Mutations in a minibinder against a Bacillota gamma-glutamylcyclotransferase AIG2-like domain

The starting design was a 76-residue minibinder against a gamma-glutamylcyclotransferase AIG2-like domain-containing protein from Bacillota. Every structure and binding outcome described here was computed, and none was measured.

Target sequence: MNDRIYSAYGSNMNLKQMKKRCPNAKVIGKGELLGYKLTFRGRNFGVANVEESKDGRVPIVLWQITEECERALDRYEGFPQLYDKVVVRVSTSTGEQEAMIYIMTEQYESMPSIPKEHYFEIIRQGYKDNNIDIMPLFVAMNNTQDELKNSKVLDDFIR

Starting design: GLTKEERIAALEKETREIVAEVRALLEAGDMGYVFKINRQVRRLYKIERELAKLLGEEIDEEEIKLPDKFENDPPN

In silico complex, binder last:
Amino acid sequence: MNDRIYSAYGSNMNLKQMKKRCPNAKVIGKGELLGYKLTFRGRNFGVANVEESKDGRVPIVLWQITEECERALDRYEGFPQLYDKVVVRVSTSTGEQEAMIYIMTEQYESMPSIPKEHYFEIIRQGYKDNNIDIMPLFVAMNNTQDELKNSKVLDDFIR
Amino acid sequence: GLTKEERIAALEKETREIVAEVRALLEAGDMGYVFKINRQVRRLYKIERELAKLLGEEIDEEEIKLPDKFENDPPN
């Protein structure tokens, strides 16, 4: 059985949380997912997603995970209903490599939504845990606010 | 008590007020207050559910709402 390389861009960047969810997972590096932007999506509160975006960059943490760990993560991520899995290329200090990411299914990804404060702080701590500049996280938060302000989501409530 | 139509009108009025308040919070752009929007949006969805019932409409809440298990343990 072969371990998988998993790229986390949300709360699973947080070392304490991943120790709980996947005790045998190991951080093997950090880098960026190029050509994507970080977003927050969901009906009742926002959770992290990535969406294609020219010139976009998303900070990521690379994990080596066991098959058992991937099964556990699949449950936490609501695979395959909430998040699907895809293989992408990520850029690290040692070059590009393939990694699996969880990516929202179509039904949730178009609904901009503010994350819960505690969840956002888990992600922010994950950036700190890995010495990653927090600016992209706040940019994503600001973009989510703009999307909600400019979208039909609020207008569709008005009959 | 209120008639069915009076209840609908009251809920529609509350919806407009909440949407206006959410837009004001978004315009202010203050990160200290942005998380308040979650409670307001939850109220909007509750109103939509009540209006659907009063109007005889069906909503598949399970297809668009994040599952309850993520309330205290968000994914990803």

The binder's first two helices lay against the target's C-terminal region, from F138 to R159, and against target I114 to F120. A loop and a short third helix then crossed target R43 to F45, and the binder's tail ended among target Y9, S11, E77 and Y83.

Variant 1. T15V/R23M/V34S/Y45E changed four helical positions. T15 had touched target F157 and I158, R23 had formed a salt bridge with target D155, V34 had met target I114, M141 and Q145, and Y45 had lain against target R43 and F157. The variant ranked lower than the start. V15 and E45 kept the same neighbors and S34 hydrogen-bonded to target Q145, but M23 lost the salt bridge, a plausible part of the cost.

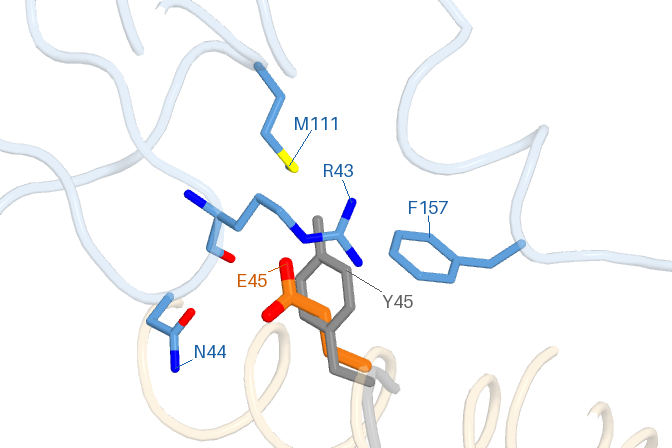
Y45E, with the old side chain in gray, the new one in orange, and target R43, N44, M111 and F157 in blue. The close-ups each come from a single predicted structure, whose polar contacts are dashed; the description keeps to bonds found in a majority of the models.

Variant 2. V22E/R23N/L51F/I64V replaced residues that touched target L154 (V22 and R23), R159 (L51) and R43 (I64). It ranked far lower, and no reliable binding pose emerged. Placing a carboxylate beside a leucine while removing a salt bridge may have been costly, though no mutation was isolated.

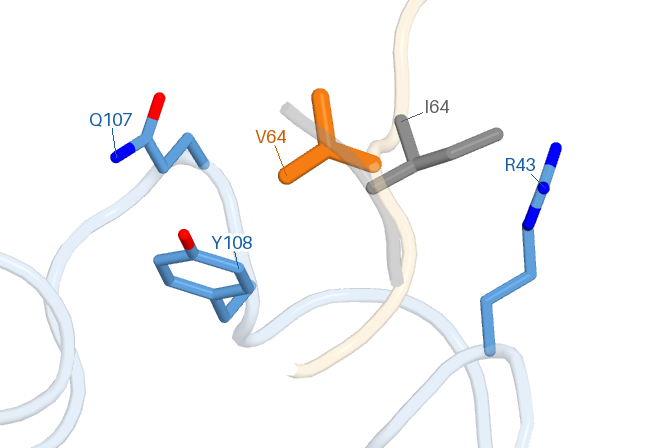
I64V beside target R43, Q107 and Y108.

Variant 3. R16L/R23Q/Y45L/E61S altered the salt-bridging R23, the ring of Y45, an arginine that grazed target I158, and a glutamate with no lasting contact. The set was predicted to be damaging. L16 and L45 both packed against the target, but neutral Q23 only brushed target L154 and D155, again suggesting a role for charge there. Binder E48 also switched its salt bridge from target R159 to R43.

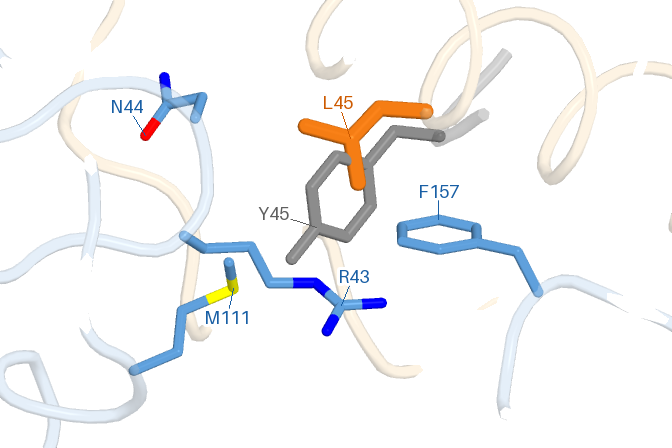
Y45L among target R43, N44, M111 and F157.

Variant 4. In L26Q/F35K/L55E/K65E, L26 had rested on target Q145, L148 and K149, and F35 on target P115, K116, E117, F120 and M141. L55 had touched target R159, while K65 was peripheral. These mutations were predicted to destabilize the complex severely. E55 paired with target R159 and Q26 hydrogen-bonded to the target K149 backbone, but K35 held no stable contact. The new polar bonds probably could not replace the aromatic packing.

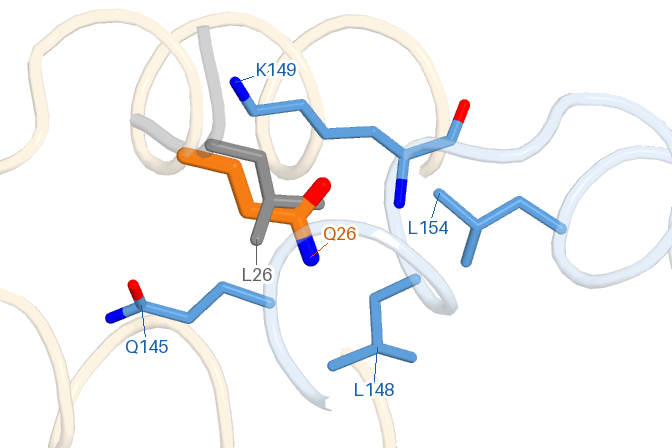
L26Q near target Q145, L148, K149 and L154.

Variant 5. M31L/R49M/E62V/F70P changed M31, which lay on target F138 and M141, and F70, which lay on target F45 and L82, along with two residues lacking steady contacts. It ranked lower. L31 kept both partners, whereas P70 kept neither. Losing the ring, or putting proline into the short helix, may have accounted for the drop.

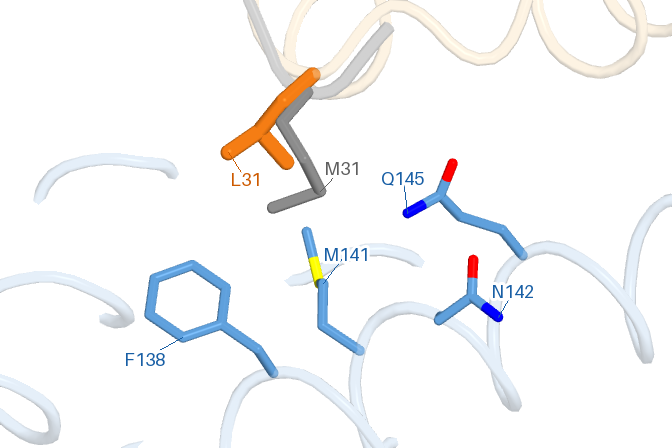
M31L next to target F138, M141, N142 and Q145.

Variant 6. E27L/L51F/I64L/K65V involved E27 at target K149, L51 at target R159, and I64 and K65 near target R43. The combination was predicted to be damaging. F51 stayed on target R159 and V65 met target N44, but L27 and L64 hardly reached their partners. These small changes did not point to a single cause.

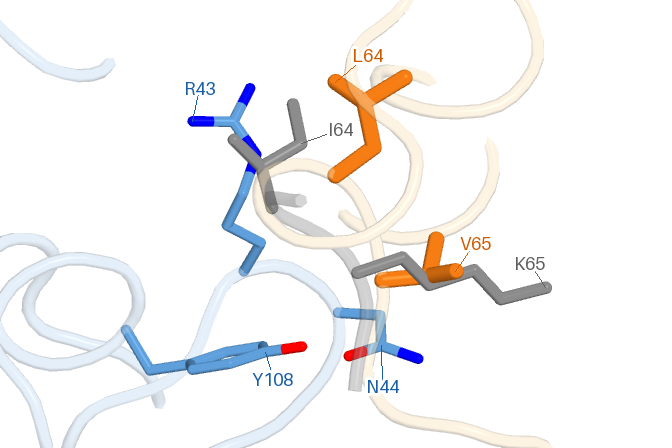
I64L/K65V alongside target R43, N44 and Y108.

Variant 7. E27D/L44Y shortened the acid beside target K149 and enlarged the leucine against target F157. The variant ranked far lower and could not be placed on the target with confidence. A tyrosine may have been too bulky for the space between the binder's helices and target F157.

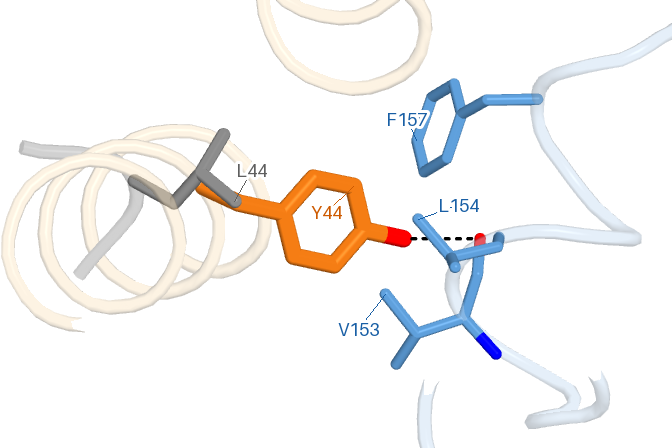
L44Y facing target V153, L154 and F157.

Variant 8. F35N/N38F exchanged the broadly packed F35 with N38, which had hydrogen-bonded to the target P115 backbone. The swap was predicted to destabilize the complex. F38 reached target F45, I114, P115 and K116 but could not make that bond, and N35 contacted only target E117. A ring one turn along the helix apparently did not make up for leaving target F120 and M141.

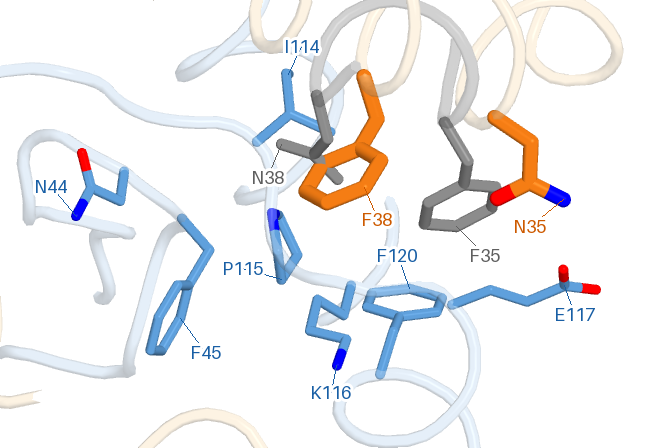
F35N/N38F with target F45, I114, P115, K116, E117 and F120.

Variant 9. V22Y/R23H/K65Y/E71F put rings in place of V22 and R23, both on target L154, the peripheral K65, and E71, which had formed a salt bridge with target K116. It ranked lower. H23 hydrogen-bonded to target D155, and Y22, Y65 and F71 all found packing partners. The salt bridges to target D155 and K116 were gone, however, which may have outweighed that packing.

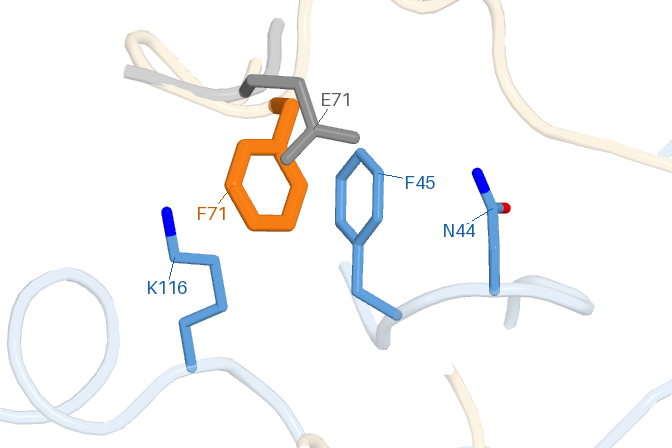
E71F near target N44, F45 and K116.

Variant 10. L44F/E71D changed the leucine on target F157 and the glutamate that met target F45 and K116. The pair was predicted to be severely damaging, leaving no dependable pose. A second such result with an aromatic at binder position 44 suggested crowding, although the shorter reach of D71 could also have contributed.

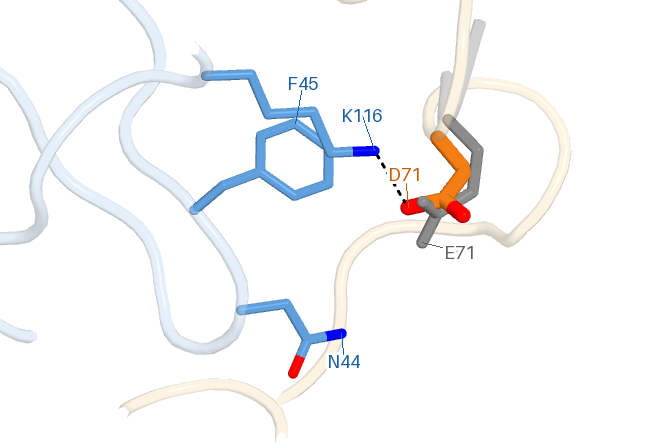
E71D beside target N44, F45 and K116.

Variant 11. D73T/N76I altered the tail, where D73 had paired with target R21 and N76 had hydrogen-bonded to target Y9, S11, A48 and E77. It was predicted to be tolerated, ranking about level with the start, and was not carried forward. T73 lost the salt bridge. I76 packed among target Y9, A48, E77, Y83 and Y102 and kept backbone bonds to target S11 and E77, so packing may have offset the lost polar contacts.

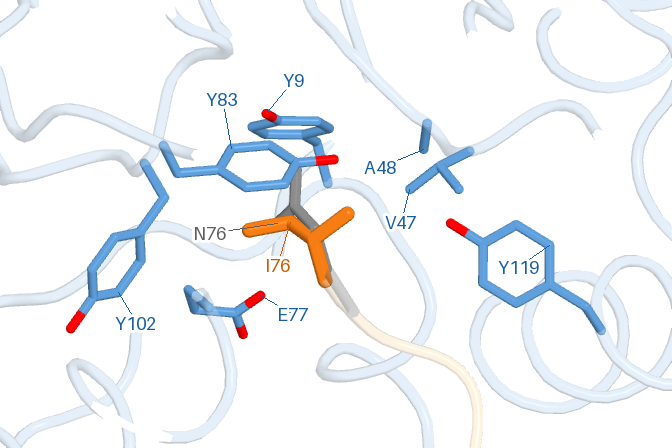
N76I surrounded by target Y9, A48, E77, Y83 and Y102.

Variant 12. In L26E/A52R/L66I/E71W, L26 had packed around target L148, A52 had grazed target R159, L66 had rested on target G42, F45, L82 and Y108, and E71 had paired with target K116. The variant ranked far lower. E26 lost its contacts, R52 brought positive charge close to target R159, and W71 gave up the salt bridge. Any of these could have hurt. I66 gained target V47 but left Y108.

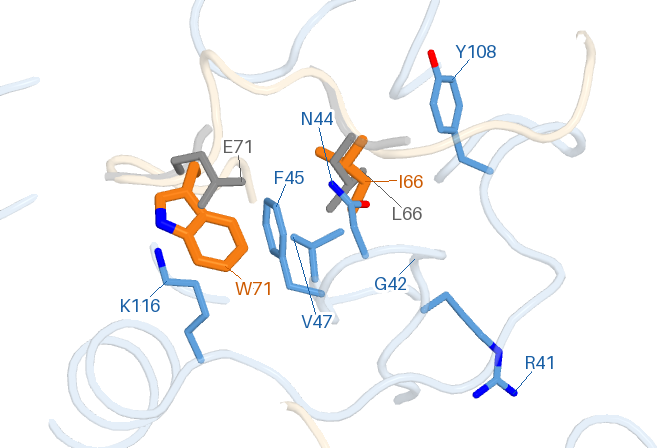
L66I/E71W with target G42, F45, V47, Y108 and K116.

Variant 13. R16G/F35E/L51A/I64A replaced F35 and trimmed side chains near target I158, R159 and R43. It was predicted to destabilize the complex greatly, and the pose became uncertain. An acid in place of the ring on target F120 and M141 was a likely contributor, and glycine may also have weakened the first helix.

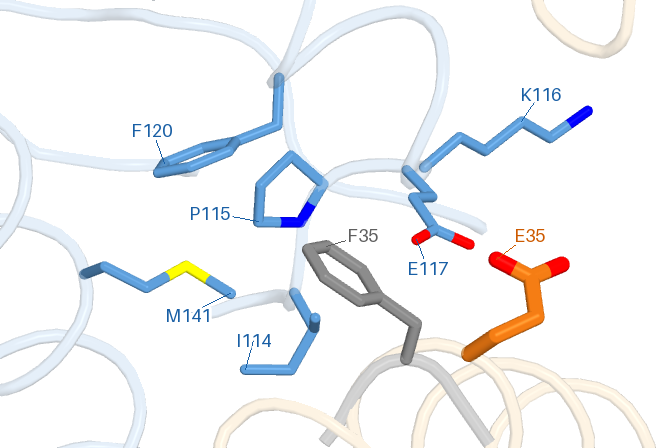
F35E, laid onto the earlier design's pose, near target K116, E117, F120 and M141.

Variant 14. E63W/L66W placed tryptophans in the loop, where E63 had only brushed target Q107 and L66 had sat against target F45 and Y108. The pair was predicted to be advantageous and became the best design so far. W66 kept the leucine's partners, added target V47 and M104, and hydrogen-bonded to the target F45 backbone. Binder R42 also gained contacts. Since W63 merely grazed target R43, the likelier explanation was that W66 filled a hydrophobic hollow while donating a hydrogen bond from its ring.

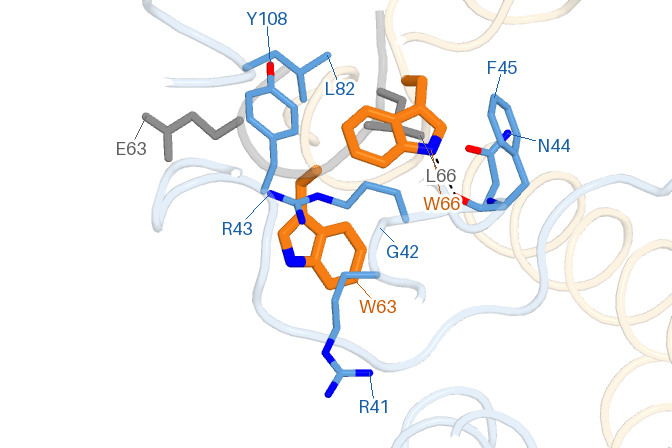
E63W/L66W near target G42, R43, F45, L82 and Y108.

Variant 15. T15A/F35W/Y45H/W66L, made on the new design, changed T15 and Y45 at target F157, enlarged F35 at target F120, and reverted the extensively packed W66. It ranked lower than the best design so far. W35 spread onto target I114 and P115, and H45 hydrogen-bonded to target R43, but A15 scarcely reached target F157 and L66 retained only target F45 and Y108. This fitted a benefit from W66 without isolating it.

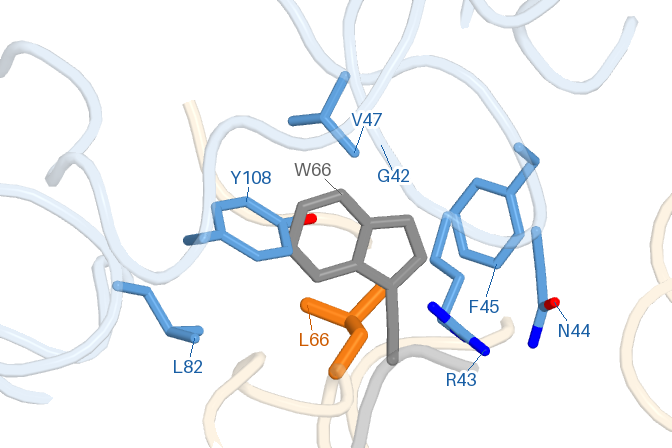
W66L among target G42, F45, V47, L82 and Y108.

Variant 16. R23K/V34A/N38S/W63A reduced four side chains. R23 had paired with target D155, V34 had touched target I114, M141 and Q145, N38 had bonded to the backbone of target I114 and P115, and W63 had made little contact. The set was predicted to stabilize the complex and was carried forward as the best design so far. K23 and S38 preserved those polar bonds, A34 touched only target M141, and A63 stayed peripheral. Binder V19, M31 and I37 gained contacts with target L154, F138 and I114, respectively, so the smaller residues may have let the helices settle closer.

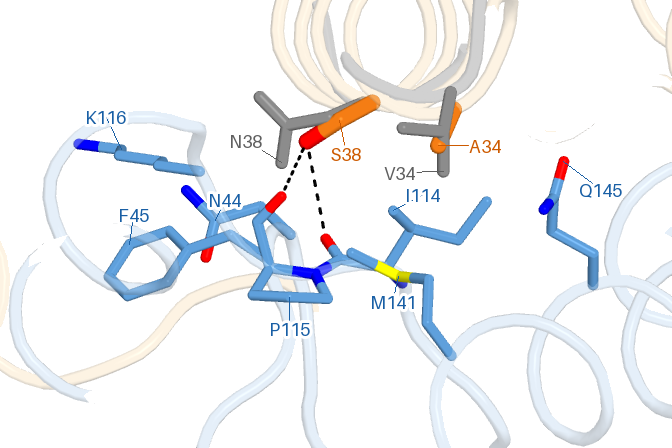
V34A/N38S next to target I114, P115, M141 and Q145.

Variant 17. E27D/P74G shortened the acid now paired with target K149 and removed the proline resting on target Y119. It ranked about the same as variant 16 and was not kept. D27 maintained the salt bridge, pointing to L44Y as the likelier problem in variant 7. G74 added backbone bonds to target S11 and Y76, perhaps balancing its lost packing and the loss of binder D73's salt bridge to target R21.

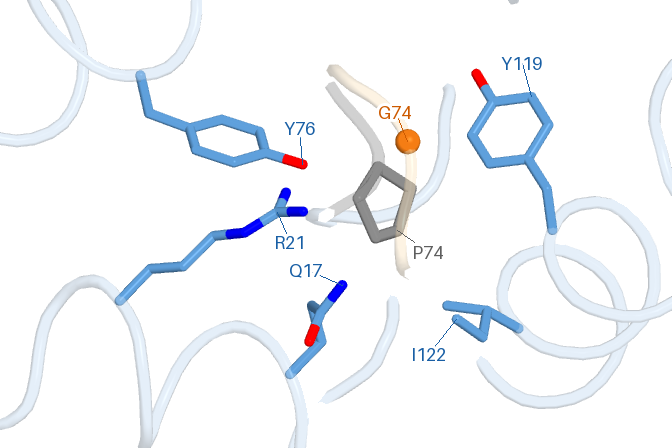
P74G near target R21, Y76 and Y119.

Variant 16 was the best design overall. It carried R23K/V34A/N38S/E63A/L66W relative to the start, ranked far higher, and had a confidently predicted interface.

Final design: GLTKEERIAALEKETREIVAEVKALLEAGDMGYAFKISRQVRRLYKIERELAKLLGEEIDEEAIKWPDKFENDPPN

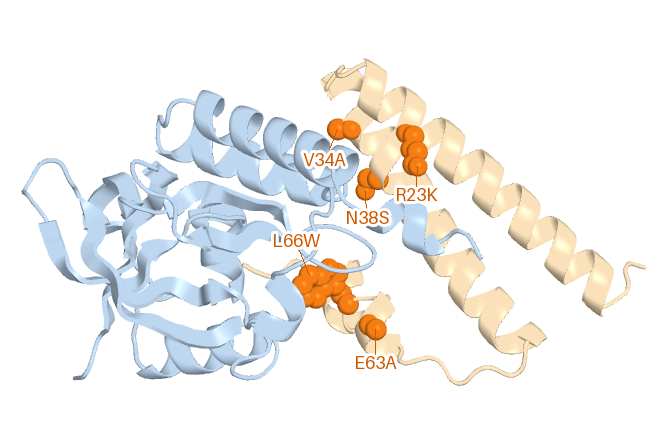
The final complex, with the target in pale blue, the binder in pale orange, and side chains that differ from the start as orange spheres.

Because mutations always came in groups, the preferences at single positions remained inferences. The predictions favored tryptophan at binder position 66, against target F45, V47, M104 and Y108, and phenylalanine at 35, against target F120 and M141. They also favored leucine at 26 on target L148, leucine at 44 on target F157, and phenylalanine at 70 on target L82.

Around this packing, the higher-ranking designs had a positive residue at binder 23 for target D155 and glutamate at 71 for target K116. Small residues suited binder 34 and 38, with 38 still able to hydrogen-bond to the target backbone. The tail accepted some variation while keeping backbone bonds, and position 63 needed no bulk. The predictions argued against polar replacements at binder 26 or 35, aromatics at 44, and loss of the charge at 23 or 71.